Mutating a nanobody against a universal stress protein

The surface covered by the nanobody was mostly helical, bordered by a short loop and a strand, and it mixed hydrophobic patches with acidic and basic side chains. It belonged to a universal stress protein from Desulfuromonadales, and the sequence used may represent a single domain. All structures and binding effects described here were inferred by computation, not observed in experiments.

Target sequence: MRPFKVLVPIDLSPSSLQILDFALSRERLGGAEFTLLYVVPSGEVETFASLGGGPEEGFSKIRKEALVRLEKEARNRSGGEGAPDIVCRVSAGVPFREICRLAEDESFDLIVLGTHGRTGLPHLLLGSNAERVVQHASCPVLSVTPRVLRGED

Starting nanobody: QVQLVESGGGLVQAGGSLRLSCAASGFTVSTFDMHWYRQAPGKEREWVAAIFSGGSLTHYADSVKGRFTISRDNAKNTVYLQMNSLKPEDTAVYYCNVDQWYSASDRRNYWGQGTQVTVSA

Here is the predicted structure of the unmutated complex.
């Protein structure tokens, strides 16, 4: 029997970490395996790689640094009784494409993401990616709004 | 069991072309970053090209940029290196590599046996 697999895309901002905490607090997801995914945008990879040359000076370094940061957040949220099972992943590319690809390729059962970052910012990664993920995902998507995170409703 | 098997090397005249293949087993080629490296006699192994996990994002060493193309065929679980406008300095053993990151402290690298490319003047 496979564990229930939940994909949580994050960019390590405080709001994305709140989405993670929301996902981890759901009793219905008890016993699930959570995967934290950080997607390095392709433009950032190309920029760092051109400065560093080969993999050890560029994109492998970026991947390792991202994993260190993700694993720190995972450790902060694990280690207690009933602590969730958390896996950390780093991908590179266009965020919504990588989220949907990983969910399909590794048979995720649920994607949990936020719907908004900051109101009115046309380049907000999470907002436009959320819409595209909902449109293209191969599994259910749970979209979390700022009001739900605050617990006011 | 992770395995990488290169093929397609050989002798070619300068200006010619070759396509190298790297057949992978024990993992899915789209899941991890895949690389080509090369090692000329008496020199250290040098990185040639990368194709990132998932999509088609690629990157090349300056010495081969514009002449070499890395690609992936997920159906055949195979990575290719198309080498055009070959020069004598491209003569080397070419190695396929997969760079598997399971955590910041658990990185696994696997290499193929290599395939010889010889470019005559």
């Amino acid at each position: 029997m496979r564990p229930f697999k939940v994909l949580v895309p994050i960019d390590l901002s405080p709001s994305s970490l709140q989405i993670l905490d929301f996902a981890l607090s759901r009793e219905r997801l008890g016993g699930a395996e959570f995967t934290l995914l950080y997607v390095v945008p392709s433009g950032e990879v190309e920029t760092f790689a051109s400065l560093g040359g080969g993999p050890e000076e560029g994109f492998s370094k970026i991947r390792k640094e991202a994993l260190v940061r993700l694993e720190k957040e995972a450790r902060n949220r694990s280690g207690g009784e009933g602590a969730p099972d958390i896996v950390c992943r780093v991908s590179a590319g266009v965020p919504f494409r990588e989220i949907c690809r990983l969910a399909e390729d590794e048979s995720f059962d649920l994607i949990v993401l936020g719907t908004h970052g900051r109101t009115g910012l046309p380049h907000l990664l999470l907002g436009s990616n959320a819409e595209r993920v909902v449109q293209h995902a191969s599994c259910p998507v749970l979209s979390v709004t700022p009001r739900v995170l605050r617990g006011e409703d | 069991q992770v395995q990488l098997v290169e093929s397609g090397g050989g002798l070619v005249q300068a200006g010619g072309s070759l396509r190298l293949s790297c057949a992978a087993s024990g993992f899915t080629v789209s899941t991890f970053d895949m690389h080509w490296y090369r090692q000329a006699p008496g020199k250290e192994r040098e990185w040639v090209a990368a194709i990132f996990s998932g999509g088609s994002l690629t990157h090349y060493a300056d010495s081969v940029k514009g002449r070499f193309t890395i690609s992936r065929d997920n159906a055949k679980n195979t990575v290719y290196l198309q080498m055009n406008s070959l020069k004598p300095e491209d003569t080397a053993v070419y190695y396929c590599n997969v760079d598997q990151w399971y955590s910041a402290s658990d990185r696994r690298n696997y290499w193929g046996q290599g395939t010889q490319v010889t470019v005559s003047a």

Residues were numbered sequentially along each chain, without an antibody numbering scheme. In the starting model, binder CDR2 residues F52, L57 and H59 lay across target S42, V45, A49, F59 and A92. Binder H35 and framework W47 met the region around target P55, while binder D33 formed a salt bridge with target R63. CDR3 ran along the helix from target E56 to E71.

All mutations were in the binder. Each mutant was built on and compared with the working design, meaning the best design up to that point, initially the starting nanobody.

L57K+Y102E ranked far worse. L57 in CDR2 had rested on target S42, V45 and A92, whereas Y102 in CDR3 had made no steady contact. The mutant could not be placed reliably on the target. A charged lysine probably suited that largely nonpolar patch poorly, though the glutamate could have contributed.

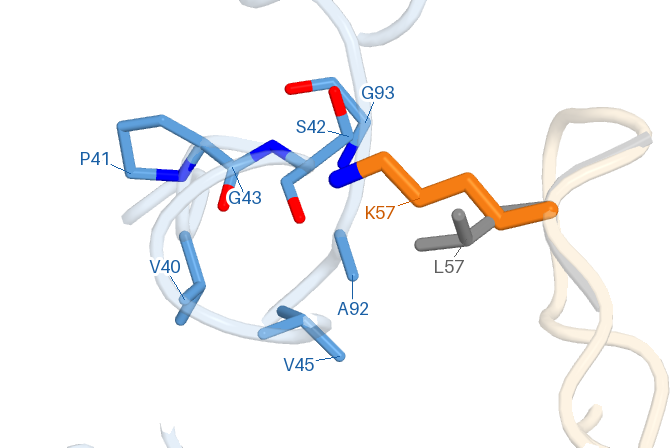
L57K laid onto the earlier design's pose near target S42, V45 and A92, with the old side chain gray, the new one orange and target residues blue. These views use one predicted model apiece and draw its polar contacts as dashes; the discussion ignores those that don't recur across predictions.

G55D+D99T was computed to be strongly unfavorable. In CDR2, G55 had only grazed target E98. The aspartate formed a backbone hydrogen bond to it but also brought two negative charges together. In CDR3, position 99 traded its hydrogen bond to target S60 for one to E56. Binder S30 gained hydrogen bonds to target R101 and D105, yet charge repulsion may have outweighed these additions.

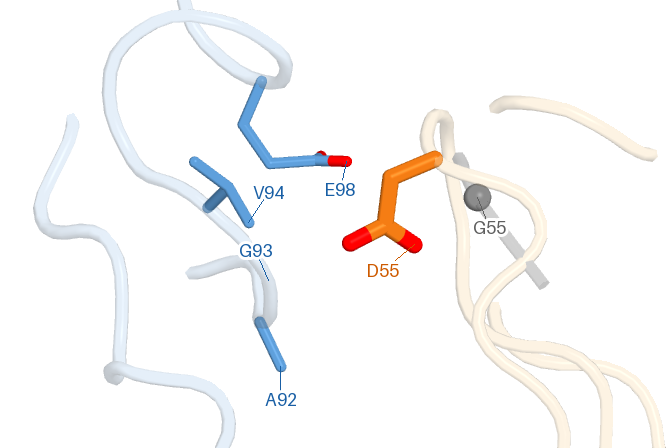
G55D beside target A92, G93, V94 and E98.

For S103L+R107D, both in CDR3, the prediction was a large loss. S103 had scarcely reached target L67 and E71, but R107 had formed a salt bridge with target E56. No dependable pose emerged. Reversing the charge next to that glutamate was a plausible cause, although it was not tested alone.

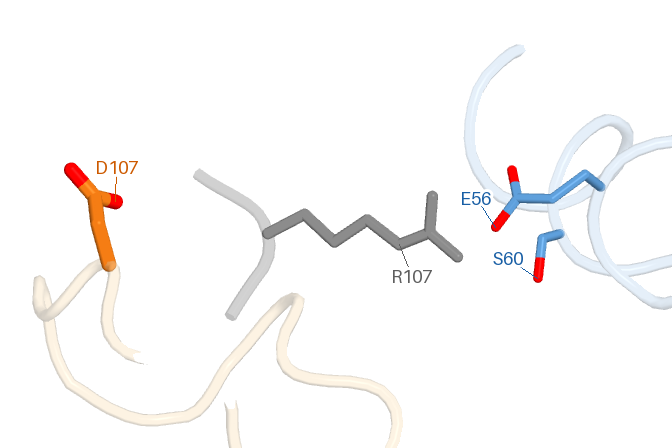
R107D laid onto the earlier design's pose, with target E56 and S60.

S53W+L57A, in CDR2, ranked much worse. S53 had sat at the margin of target R63, S91, A92 and E98, and the mutant's placement was uncertain. Tryptophan may have crowded that space, while alanine offered little to replace the leucine's packing on target S42, V45 and A92.

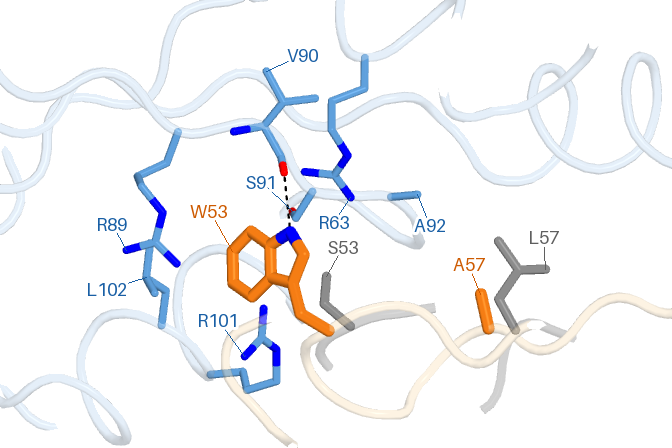
S53W and L57A, with target R63, R89, S91, A92 and R101.

S53V+D99L was predicted to be very harmful. Both mutations replaced polar side chains with hydrophobic ones, and leucine could not supply the side-chain hydrogen bond that D99 had made to target S60. Without a trustworthy pose, it remained unclear whether that mattered more than the branched valine in CDR2.

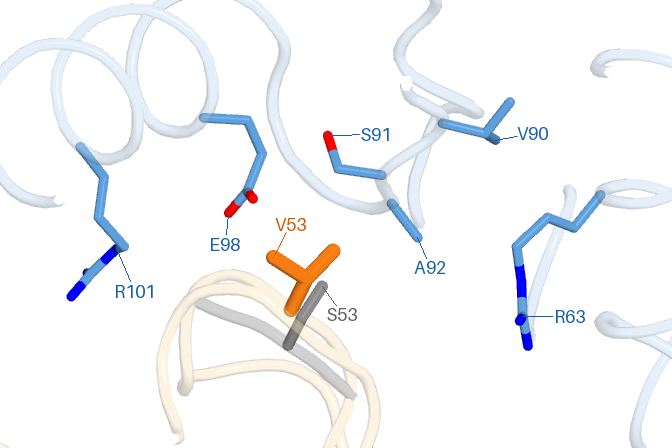
S53V among target R63, S91, A92 and E98.

With S53R+W101N, the design ranked far worse. W101 in CDR3 had lain against target L67 and the long side chains of R63 and K64, which a small, polar asparagine would cover poorly. Arginine at 53 could also have been repelled by target R63. Both explanations were tentative, since the model settled on no clear binding arrangement.

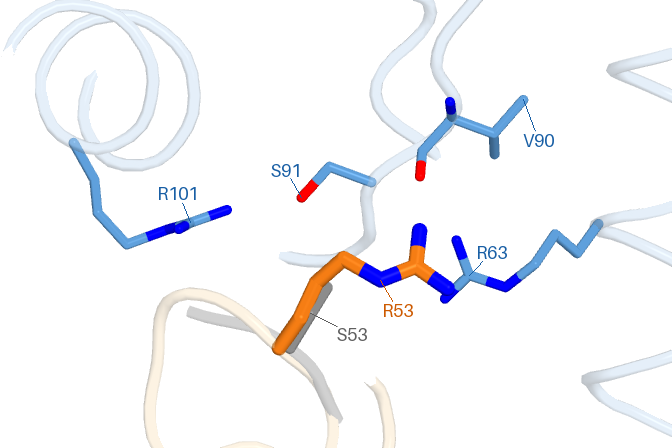
S53R laid onto the earlier design's pose near target R63, V90, S91 and R101.

H35W+F52Y ranked better. In CDR1, tryptophan kept the histidine's contact with target P55 and presented a broader ring, a good general match for proline. In CDR2, tyrosine stayed against target F59, although the phenylalanine's contact with target V45 was absent from this model. Fuller aromatic packing may have explained the result, but neither mutation could be credited alone. Both entered the working design.

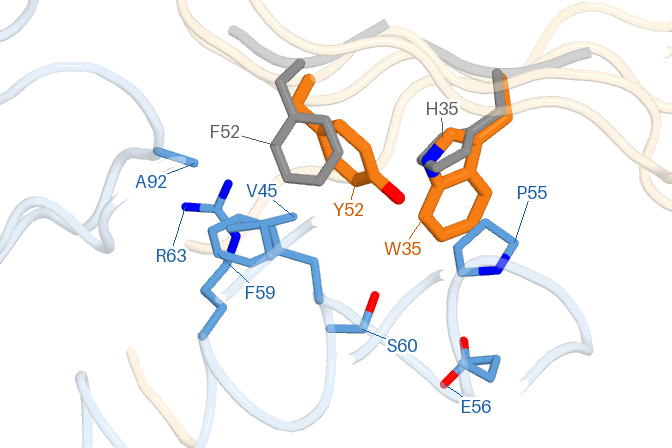
F52Y and H35W, with target V45, P55, F59 and R63.

T31R+S56G gave a predicted gain. T31 in CDR1 had hardly touched target R89 and E106, whereas arginine packed against R89 despite their shared positive charge. Arginines can stack through their flat guanidinium groups, which might have offset the repulsion. Position 56 in CDR2 had no steady contact before or after, so any effect of glycine was probably on loop shape. Binder L57 lost its contact with target A92. Both mutations were carried forward, with their separate contributions unresolved.

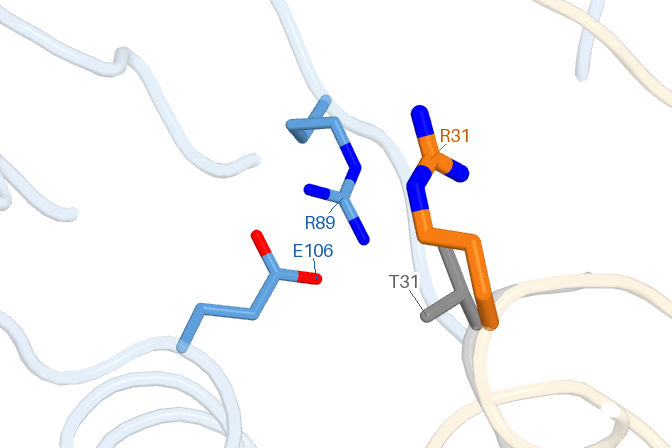
T31R next to target R89 and E106.

S103Y+A104L was computed to be highly unfavorable. A104 in CDR3 had nestled against target L67 and V68, with its backbone hydrogen-bonded to target E71, while S103 had been peripheral. The mutant yielded no reliable pose. Enlarging two neighboring residues may have disturbed how the loop sat on the helix.

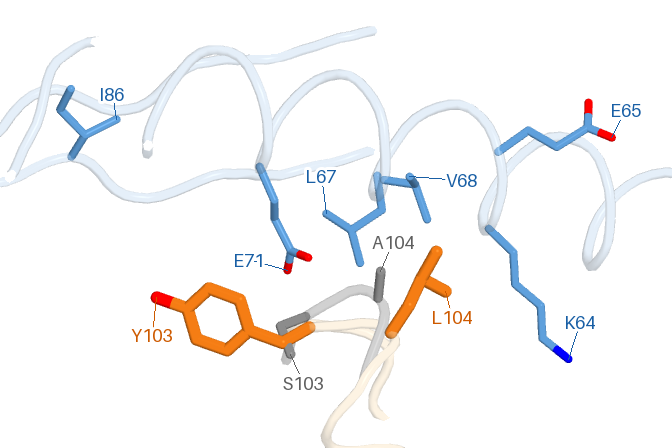
A104L and S103Y near target K64, L67, V68 and E71.

G55W+W101Y ranked worse. Tryptophan at 55 kept the backbone hydrogen bond to target E98 that glycine made in the working design, and added packing on target R101. Tyrosine at binder position 101 still met target R63, K64 and L67. The contacts therefore did not explain the loss, though a smaller ring at 101 or reduced backbone freedom at 55 might have.

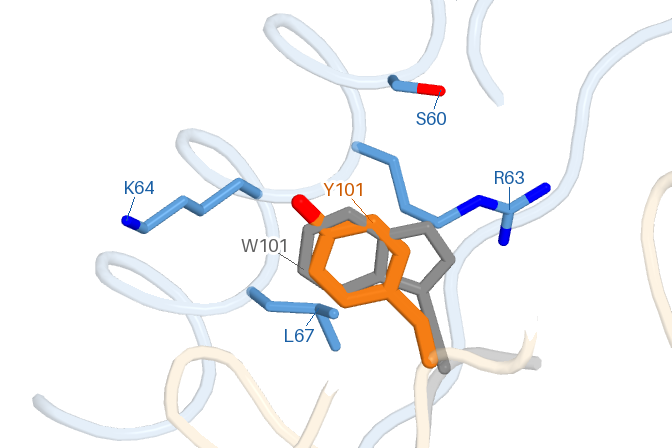
W101Y with target S60, R63, K64 and L67.

R31E+R107K was predicted to be harmful. Glutamate at 31 made no steady contact, even though its charge complemented target R89. R107 had been holding target E56 by a salt bridge and target S60 by a hydrogen bond, and lysine maintained neither. Positive charge alone seemed insufficient there, perhaps because arginine's reach and multiple hydrogen-bond donors were needed.

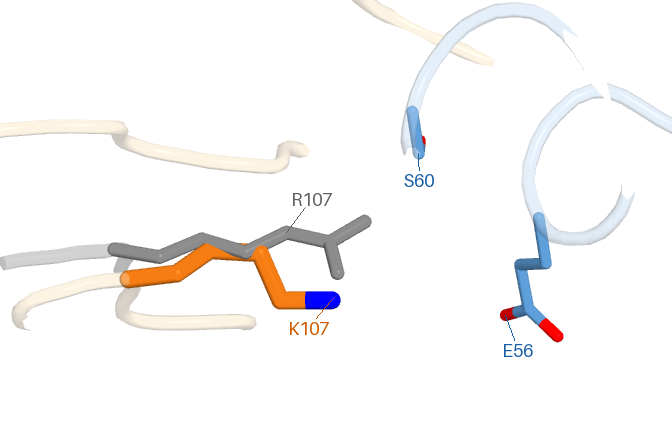
R107K beside target E56 and S60.

Y52I+A104L produced a large predicted loss. Y52, which touched both target V45 and F59 in the working design, gave way to an isoleucine contacting F59 and A92. Leucine at 104 preserved the alanine's interactions and also packed on target E71, while binder W35 gained contact with target F59. The added contacts left the drop unexplained, but losing the aromatic ring or straining CDR3 were both possible.

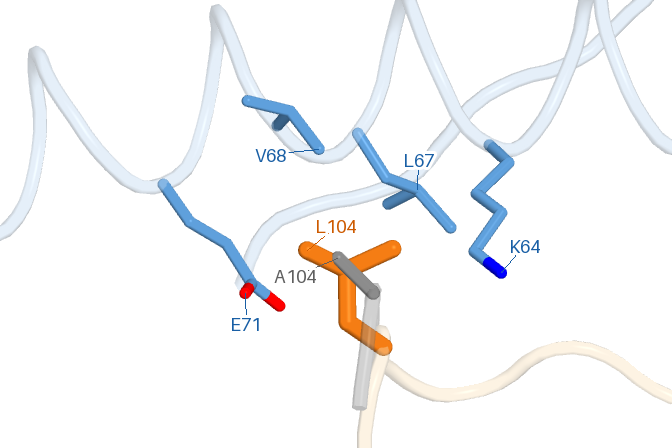
A104L with target K64, L67, V68 and E71.

G54L+S103K ranked much worse. Binder G54 in CDR2 had only brushed target E98 and R101, and leucine instead packed on target S91. Lysine at 103 formed a salt bridge with target D85, but binder H59 lost its contact with target V45. The larger residues may have shifted the nanobody into a poorer overall fit.

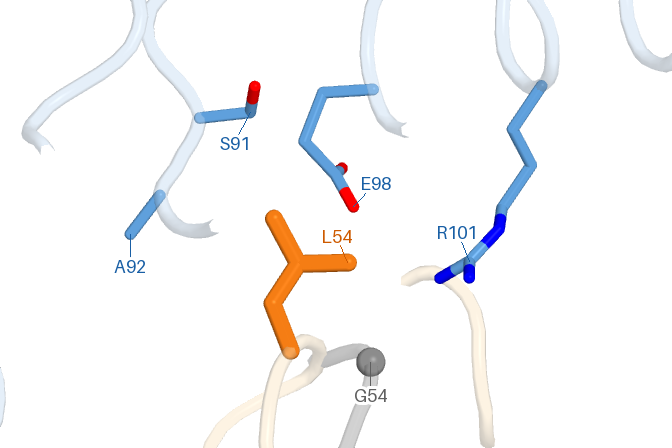
G54L near target S91, A92, E98 and R101, with the old binder laid onto the new pose.

G54E+H59R, both in CDR2, was computed to be strongly unfavorable. H59 had packed on target V45, E46 and A49, and the mutant had no well-defined position on the target. Arginine might have paired with E46 but could have fitted less snugly than the compact ring. Glutamate at 54 also risked repulsion from target E98.

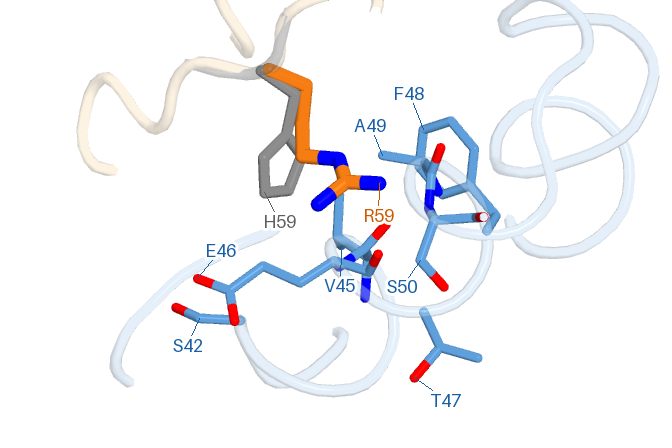
H59R laid onto the earlier design's pose near target V45, E46 and A49.

For D33R+G55K, a severe loss was predicted. The CDR1 mutation replaced the acidic partner of target R63 with another positive charge. Lysine at 55 complemented target E98 in principle, but removed a glycine whose backbone had bonded to it. No convincing pose was found. Breaking the salt bridge was a likely contributor, though not an isolated one.

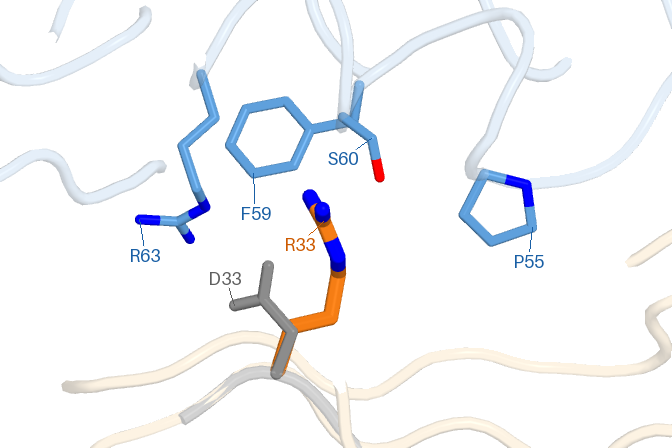
D33R laid onto the earlier design's pose, with target P55, F59, S60 and R63.

R31Y+S103R ranked worse. Tyrosine at 31 packed on target E106 in place of R89, and arginine at 103, like serine, made only glancing contact with target L67 and E71. The mutant seemed to give up the arginine pairing without gaining anything useful in CDR3.

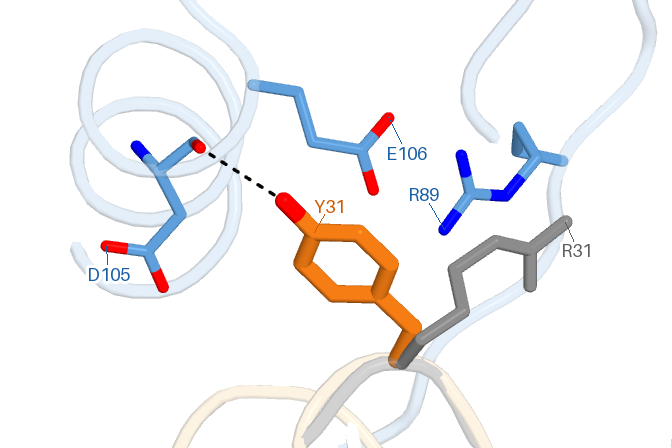
R31Y with target R89, D105 and E106.

L57G+S103K was predicted to be very harmful. Glycine removed the side chain that had covered target S42 and V45, and lysine put a long, charged group near target L67 and E71. The pose was too uncertain to assign contacts. Lost hydrophobic packing would fit the other mutants at 57, but each had carried a second mutation.

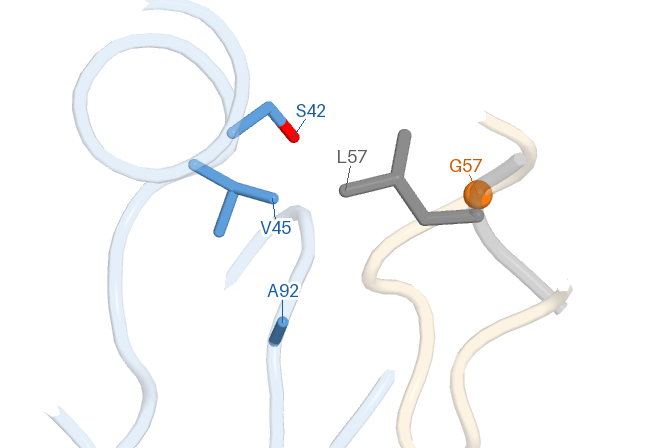
L57G laid onto the earlier design's pose beside target S42, V45 and A92.

The best design overall carried T31R+H35W+F52Y+S56G. It ranked far better than the starting nanobody, and its interface was predicted with confidence.

Final nanobody: QVQLVESGGGLVQAGGSLRLSCAASGFTVSRFDMWWYRQAPGKEREWVAAIYSGGGLTHYADSVKGRFTISRDNAKNTVYLQMNSLKPEDTAVYYCNVDQWYSASDRRNYWGQGTQVTVSA

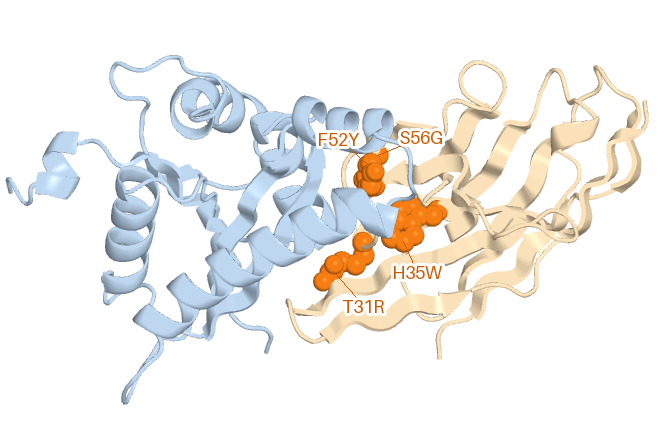
The whole final complex, with the target pale blue, the binder pale orange and side chains differing from the start as orange spheres.

On this target, the predictions favored aromatic and hydrophobic packing flanked by specific salt bridges. Binder W35 and W47 covered target P55, and binder Y52, L57 and H59 shared the patch around target V45, with Y52 also on F59. In CDR3, a large aromatic residue at 101 covered target R63, K64 and L67, and a small alanine at 104 fitted against target L67 and V68 while bonding through its backbone to E71. The favored polar partners were binder D33 for target R63, binder R107 for target E56 and S60, and the backbone of binder G55 for target E98. Arginine was also preferred at binder position 31, against target R89, despite the like charges.

The predictions argued against reversing the charge at binder positions 33 or 107, substituting lysine at 107, shrinking or charging L57, and replacing the rings at 52, 59 or 101 with nonaromatic side chains. They also favored keeping binder positions 53, 54, 55, 103 and 104 small, since mutants with larger residues there ranked worse even when they added contacts. Because mutations always came in pairs, these preferences remained inferences about individual positions.